Mutating a nanobody against a Paenibacillus PARP catalytic domain-containing protein

The surface covered by the binder in this study was assembled from helices, strands and connecting loops, and it mixed aromatic and aliphatic side chains with polar and acidic ones. It belonged to a PARP catalytic domain-containing protein from Paenibacillus, of which the sequence below may represent a single domain. The binder was a nanobody, an antibody domain with three variable loops called CDR1, CDR2 and CDR3. Every structure, and every gain, loss or tie reported here, was a computational estimate rather than a measurement.

Target sequence: MNWYHGTSKTNKEMILKTRFHTSLGIWGDGVYFSSSRDGASLFGGSIIQAHIPAAEMKHIDFKCWEVEHPNEETWPEMVKEFNCKAIAIHYPSGEIELCVFDPDVIRQINLSVTEGG

Starting nanobody sequence: QVQLQESGGGSVQAGGSLKLSCAASGRSFSRLIIGWFRQAPGQDREFVATINTDDITNYADSVKGRFTISRDNAKNTGYLQMNSLKPEDTAVYYCAANYARVLLRSRDAQYWGQGTQVTVSS

Backbone model:
């Protein structure tokens, strides 16, 4: 499955020269991906396509998660208890959000086409 | 669960301005991506604008330079400032939200408001 990371042109160039860096999001400190290019583009027009081994992922059904865990401020600490390298959050729309806690599992695939589009 | 309520719709002459509000209740507003969609009679619901949790904004080409999306997390409210209104902007405007990082299509939204009518007469 392909994963898409949207960022600035400058940041894409830096990531390609070095590696992904984590940033703080709703699920904690990680590298965030979308299952769709369109979703990734909301965070920047420069798209990096990546592959993350499926065995490294814990899957979360967001509908169930939201009911069981109504205080989203606790979500980073609760997902840390899975002791996994990444989480994949399945939203009702069919969109999947991936948060990678350990950037070393990310396999970059230079299959990205034109930026912005 | 999140409940959204739009306000600020109405009738205005072409060239005029309106400001729509979207009040959210239920859960933390600051962790939501907020968007506006609109639907004119006989057309599909179309994307207007989004603002994400980092305040990064995106606009449909038809509204760029005229509309501004914003949010006030302390008031749990999103806004759409609509300037230089045209008759083509006439539609029901919907506030939408989700926790996912995508809100570009109507199917991406987890939560919807009831809609507010905007009518622009020539």
């Amino acid at each position: 499955m392909n994963w898409y990371h949207g960022t600035s042109k400058t940041n894409k160039e830096m990531i390609l020269k070095t590696r992904f860096h984590t940033s703080l999001g709703i699920w904690g400190d990680g590298v965030y991906f979308s299952s769709s290019r369109d979703g990734a583009s909301l965070f920047g027009g420069s798209i990096i396509q990546a592959h993350i081994p499926a065995a490294e992922m814990k899957h979360i059904d967001f509908k169930c998660w939201e009911v069981e865990h109504p205080n989203e401020e606790t979500w980073p600490e609760m997902v840390k208890e899975f002791n996994c390298k990444a989480i994949a959050i399945h939203y009702p729309s069919g969109e999947i959000e991936l948060c990678v806690f350990d950037p070393d599992v990310i396999r970059q695939i230079n299959l990205s086409v034109t930026e912005g589009g | 669960q999140v409940q959204l309520q739009e306000s600020g719709g109405g009738s205005v002459q072409a060239g005029g301005s309106l400001k729509l509000s979207c009040a959210a209740s239920g859960r933390s507003f600051s962790r939501l991506i907020i968007g506006w969609f609109r639907q004119a009679p006989g057309q599909d619901r179309e994307f207007v604008a989004t603002i994400n949790t980092d305040d990064i904004t995106n606009y449909a080409d038809s509204v760029k330079g005229r509309f501004t999306i914003s949010r006030d997390n302390a008031k749990n409210t999103g806004y759409l400032q609509m300037n230089s209104l045209k008759p083509e902007d006439t539609a029901v405007y919907y506030c939408a939200a989700n926790y996912a990082r995508v809100l570009l299509r109507s199917r991406d939204a987890q939560y919807w408001g009831q809609g507010t009518q905007v009518t622009v007469s020539s």

Residues are numbered sequentially along each chain, not by an antibody convention. Each design carried one mutation in the binder and was compared with the baseline, the best design up to that point. The first baseline was the starting nanobody, which could not be placed reliably on the target and so offered no trustworthy contacts for comparison.

The thing to know about N58L, in CDR2, was that it left the predicted interaction with the target about the same. The leucine that replaced the polar asparagine lay against the target's Leu42. Two aliphatic side chains make a natural pair, but this pairing brought no clear advantage, and the mutation was not kept.

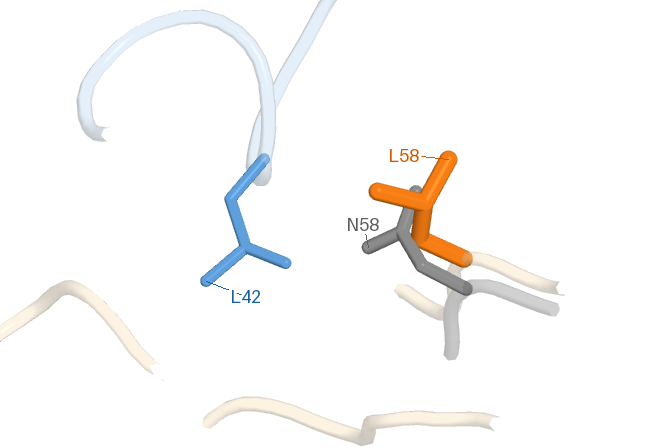
N58L beside the target's Leu42, with the old side chain in gray, the new one in orange and target residues in blue, as in all the close-ups. Throughout, dashed lines are the polar contacts of just the one model drawn; the text goes by what most predictions agree on, which may be fewer bonds.

With A100F, in CDR3, computed affinity declined relative to the baseline. A methyl group had given way to a bulky aromatic ring. Neither version had a dependable position on the target, so no particular contact could be blamed, and the alanine stayed.

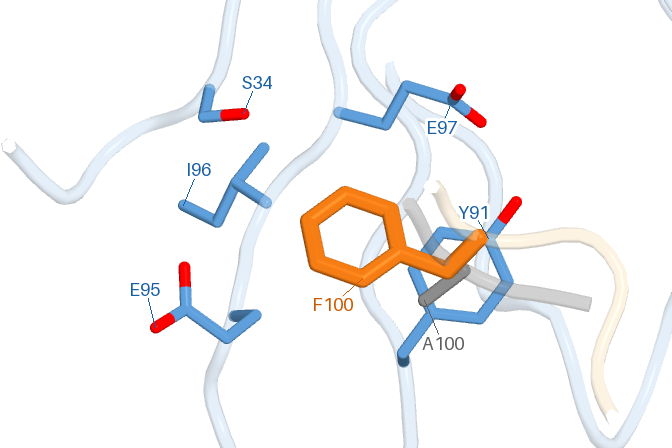
A100F with the target's Ser34, Tyr91, Glu95, Ile96 and Glu97.

N58Y, in CDR2, was predicted to leave binding essentially as it was. The tyrosine only grazed the target's Leu42, so little of its large ring was put to use. It was not adopted.

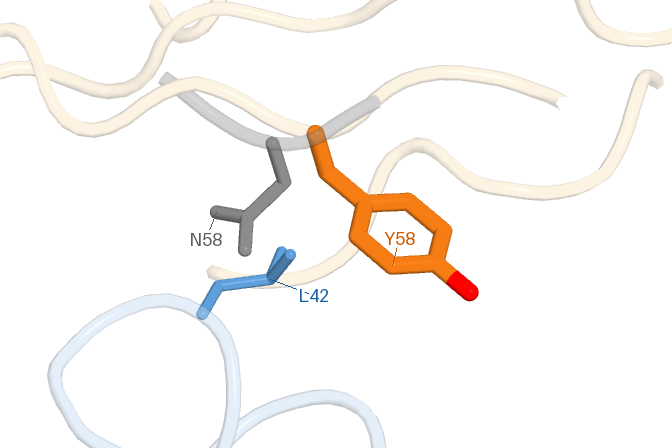
N58Y with the target's Leu42.

The D108L variant, altered in CDR3, showed poorer predicted binding and was discarded. Removing a negative charge might seem helpful against a surface bearing acidic residues, but the binding mode remained uncertain, and no contact explained the decline.

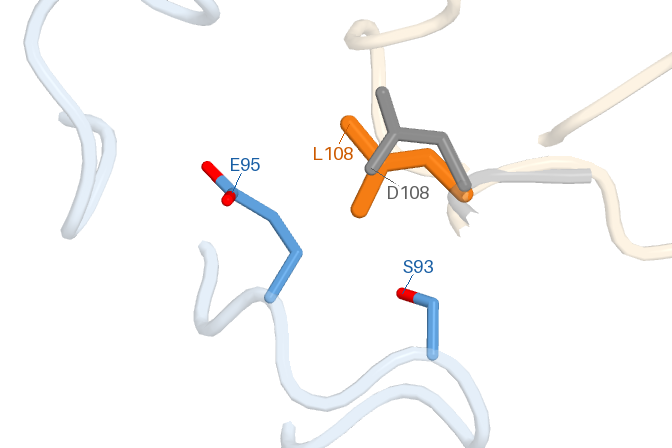
D108L with the target's Ser93 and Glu95.

With Q110E, also in CDR3, the binder was expected to hold the target less avidly. The mutation kept the side chain's shape while adding a negative charge. Repulsion from the target's acidic groups was a possible cause, though there was no reliable model of the complex to support it. The glutamine was retained.

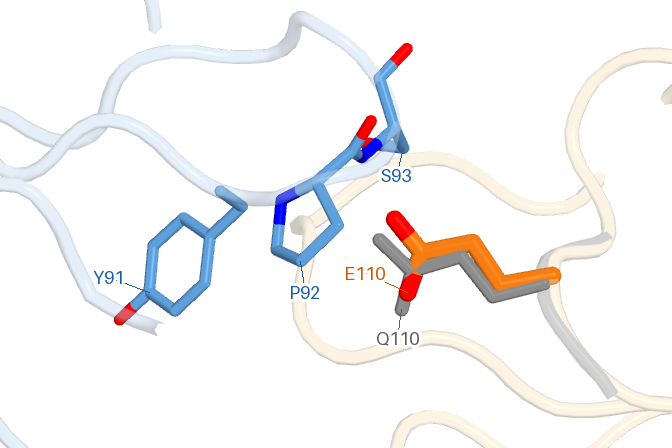
Q110E with the target's Tyr91, Pro92 and Ser93, the old binder overlaid on the new pose.

The main point about N52D, in CDR2, was that it weakened the predicted interaction. Aspartate resembles asparagine in size, but it is charged and lacks the amide's ability to donate hydrogen bonds. With the placement still unresolved, it was unclear which difference mattered. The baseline was unchanged.

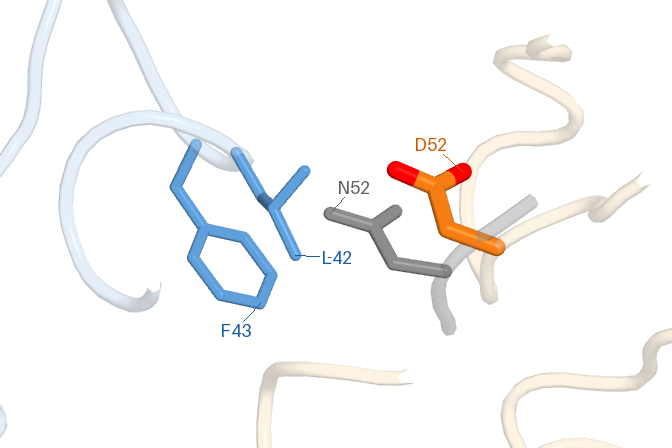
N52D with the target's Leu42 and Phe43.

In silico, the affinity of the N58W variant was on par with the baseline, and this design too lacked a well-defined binding mode. Leucine, tyrosine and tryptophan had now all tied with asparagine at this CDR2 position, suggesting that extra hydrophobic bulk there was tolerated but unrewarded. Asn58 remained in the binder.

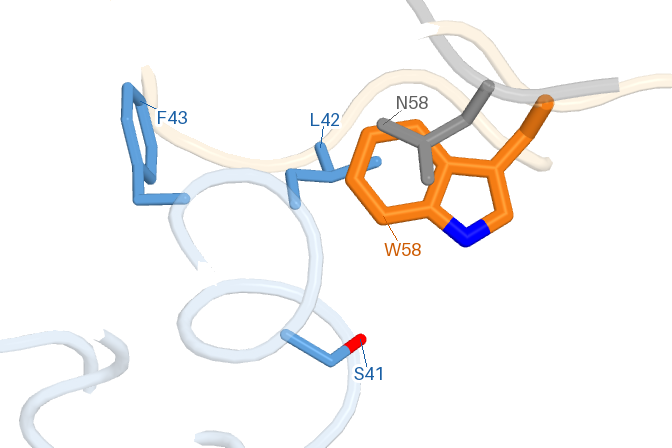
N58W with the target's Ser41, Leu42 and Phe43.

S28Y, in CDR1, weakened modelled binding to the target and was set aside. It put a large aromatic side chain in place of a small polar one, but the model was too uncertain to show why this was unfavorable.

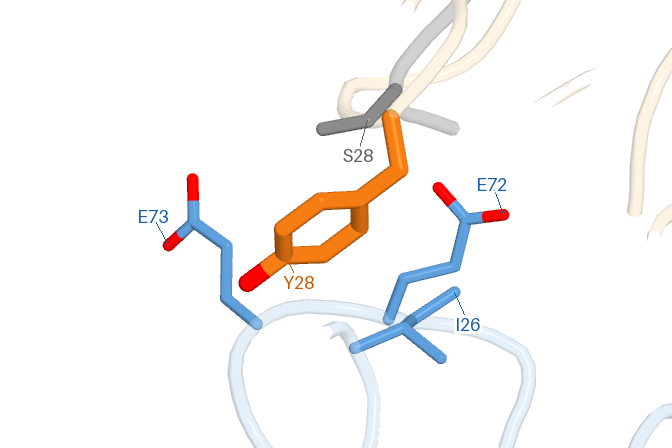
S28Y with the target's Ile26, Glu72 and Glu73, the old binder overlaid on the new pose.

The S28N variant showed roughly unchanged predicted binding. Its asparagine rested against the target's Glu72. Taken with the tyrosine result, this hinted that the position accepted a compact polar residue more readily than a ring. The serine was kept.

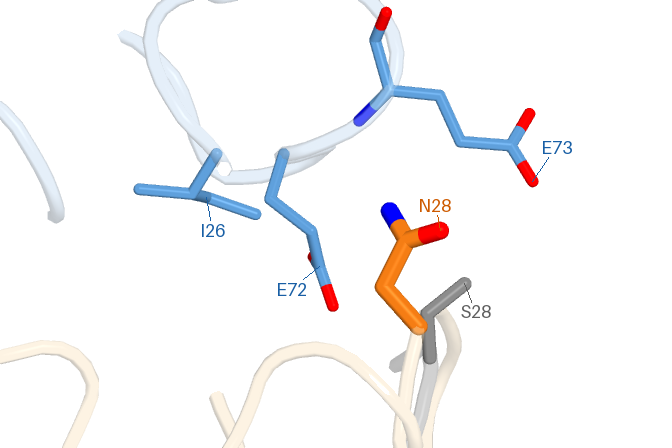
S28N with the target's Ile26, Glu72 and Glu73, the old binder overlaid on the new pose.

With R31N, in CDR1, the binder was predicted to bind the target more avidly. The complex now took on a defined arrangement, in which the binder's Asn31 touched the target's Ile26 and formed a hydrogen bond to its Glu72. A short amide can donate such a bond from close range, and it probably fitted here more easily than the long, flexible arginine. This design became the baseline.

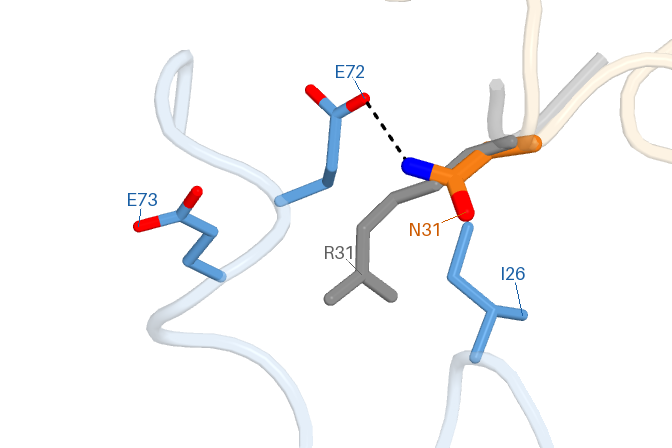
R31N with the target's Ile26, Glu72 and Glu73.

What mattered about R27S, in the same loop, was that it strengthened the predicted interaction. The binder's Arg27 had lain along the target's Glu66 and Pro70, forming a salt bridge with the glutamate. Ser27 gave up these contacts and made a hydrogen bond to the target's Glu72 instead. Exposed salt bridges often contribute little, because water competes for both charges and a long side chain must lose its freedom to form one. The short hydroxyl side chain may have seated CDR1 better around Glu72. The new baseline carried both R31N and R27S.

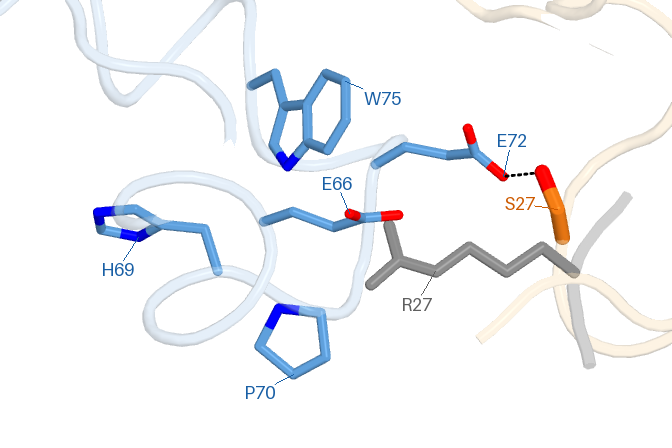
R27S with the target's Glu66, His69, Pro70, Glu72 and Trp75.

For L104R, in CDR3, computed affinity fell far below the baseline. The binder's Leu104 had nestled against the target's Asp38 and Leu42, whereas the arginine merely brushed Leu42 and formed no salt bridge with the aspartate. The loss of close nonpolar packing was the likely cause, and the mutation was rejected. An acidic neighbor had not been reason enough to introduce a positive charge.

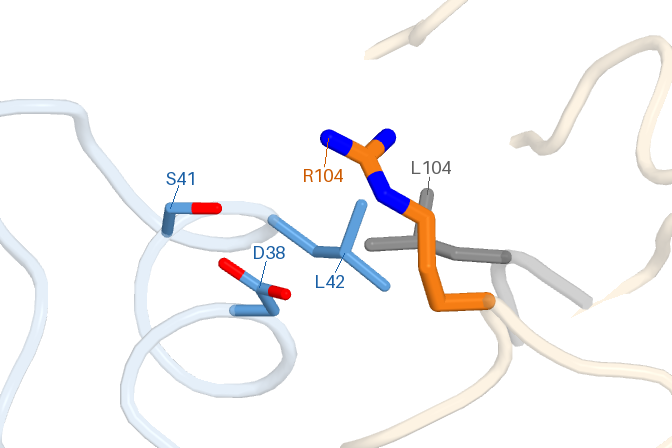
L104R with the target's Asp38, Ser41 and Leu42.

N31R, which restored the original CDR1 arginine while keeping Ser27, greatly weakened predicted binding. The arginine still touched the target's Ile26 and Glu72, but the hydrogen bond to Glu72 was gone. The effects also spread to the other loops. The binder's Tyr99 lost its own hydrogen bond to Glu72 and its contact with the target's Tyr91, and the binder's Asp54 parted from the target's Phe43. This suggested that asparagine helped position the whole interface, and it was retained.

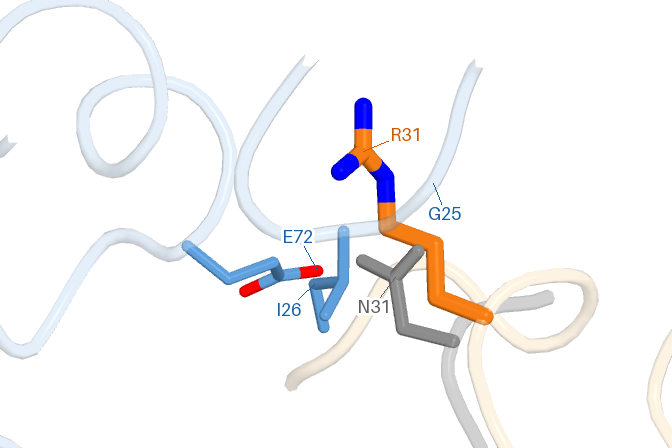
N31R with the target's Gly25, Ile26 and Glu72.

The A100Y variant, altered in CDR3, showed much poorer predicted binding. In the baseline, the binder's Ala100 sat against the target's Tyr91 and Glu95. With tyrosine, the binder could no longer be placed with confidence. As phenylalanine had also fared worse, the simplest inference was that there was too little room for a ring. The baseline stood.

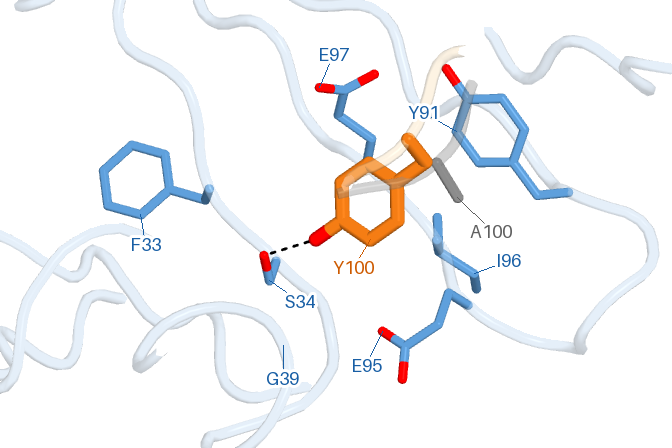
A100Y with the target's Phe33, Ser34, Gly39, Tyr91, Glu95, Ile96 and Glu97.

With Y111I, in CDR3, the binder was expected to bind far less avidly. Its Tyr111 had made a hydrogen bond to the target's Glu66, which an isoleucine side chain cannot do, and the variant had no reliable binding mode. The hydroxyl, the ring that positioned it, or both may have been needed. The tyrosine stayed.

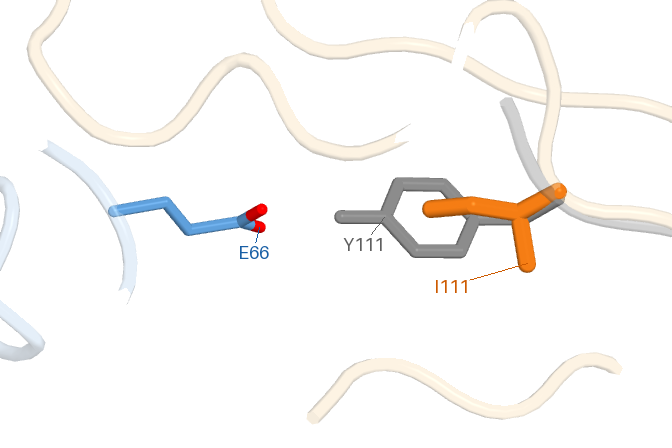
Y111I with the target's Glu66, the variant overlaid on the earlier design's pose.

The notable thing about N52K, in CDR2, was that it sharply weakened the predicted interaction. The binder's Asn52 had formed a hydrogen bond to the backbone of the target's Leu42 while lying against Phe43. With lysine, the placement became uncertain. Both a negative and a positive replacement had now lost ground, which pointed to a preference for a short, neutral hydrogen-bond donor beside this hydrophobic patch. The asparagine was kept.

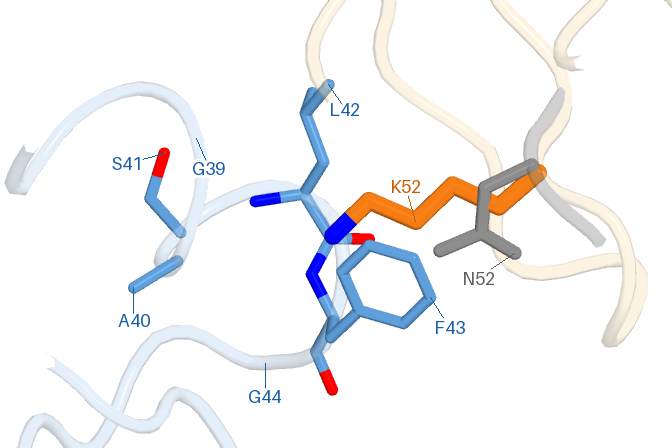
N52K with the target's Gly39, Ala40, Ser41, Leu42, Phe43 and Gly44.

In silico, V102T in CDR3 improved affinity over the baseline. The binder's Val102 had touched the target's Asp38, Gly39, Leu42 and Glu95. Threonine kept the Gly39 contact, drew away from Asp38 and Leu42, and made hydrogen bonds to Glu95 through both side chain and backbone. The binder's neighboring Arg101 also gained a backbone hydrogen bond to Glu95 and a contact with the target's Ser34. Threonine is shaped much like valine, with a hydroxyl in place of one methyl, so it plausibly offered the glutamate a polar partner without adding bulk. V102T joined the baseline.

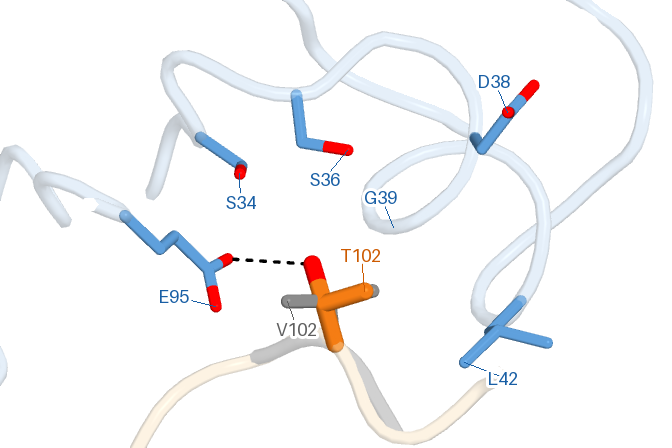
V102T with the target's Ser34, Ser36, Asp38, Gly39, Leu42 and Glu95.

A100Y, now made alongside Thr102, severely weakened modelled binding. The binder's Ala100 had still been in contact with the target's Tyr91, and replacing it again left the complex without a dependable arrangement. The new bonds nearby had apparently not made space for a ring, and the mutation was dropped.

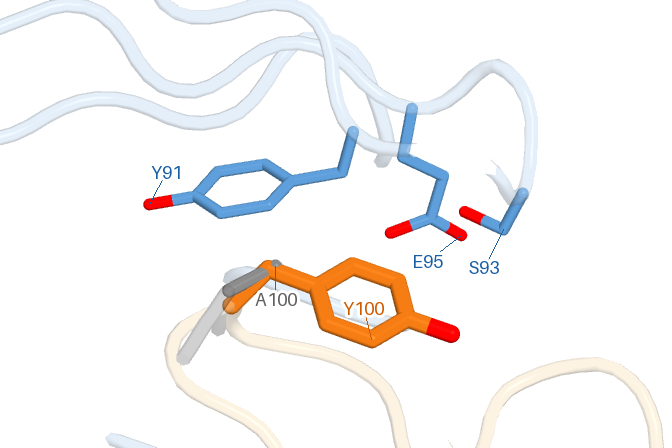
A100Y with the target's Tyr91, Ser93 and Glu95.

The best design overall combined R27S, R31N and V102T. It was predicted to bind far better than the starting nanobody, and its interface was modelled with confidence.

Final nanobody sequence: QVQLQESGGGSVQAGGSLKLSCAASGSSFSNLIIGWFRQAPGQDREFVATINTDDITNYADSVKGRFTISRDNAKNTGYLQMNSLKPEDTAVYYCAANYARTLLRSRDAQYWGQGTQVTVSS

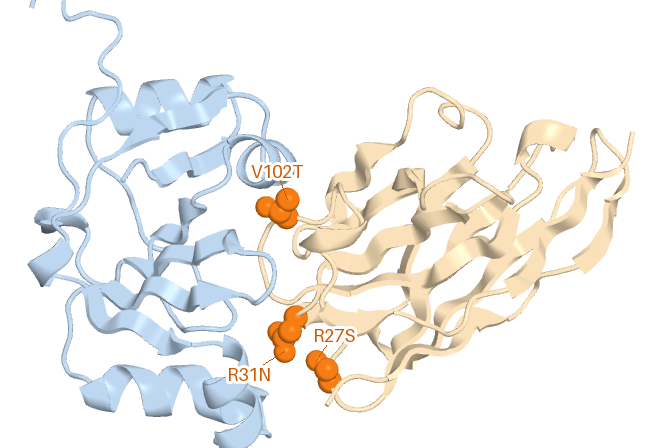
The whole final complex, with the target in pale blue, the binder in pale orange and the side chains that differ from the start as orange spheres.

The predictions favored a binder that met the target's glutamates with well-placed, neutral hydrogen-bonding groups. The target's Glu72 was engaged by the binder's Ser27, Asn31 and Tyr99 and by the backbone of Ser28. The target's Glu95 was engaged by the binder's Thr102 and the backbone of Arg101, and the target's Glu66 by the binder's Tyr111. Short polar side chains were preferred at binder positions 27, 31 and 102, and tyrosine over isoleucine at 111.

Close packing carried the rest of the modelled interface. The target's Leu42 and Phe43 were best served by leucine at binder position 104 and a neutral amide at 52, with the binder's Asp54, Ile56 and Asn58 alongside. The binder's small Ala100 fitted against the target's Tyr91, and its Gln110 against Phe62. The binder's Tyr99 also reached the target's Ile26, Phe62, Trp75 and Tyr91, while its Arg101 formed a salt bridge with the target's Glu97, although neither was tested by mutation.

The predictions argued against aromatic rings at binder positions 28 and 100, either charge at 52, leucine at 108 and glutamate at 110, and they gave no reward for hydrophobic bulk at 58. Despite the target's acidic surface, they also disfavored arginine at 27, 31 and 104, where a smaller side chain with a closer fit did better than a complementary charge.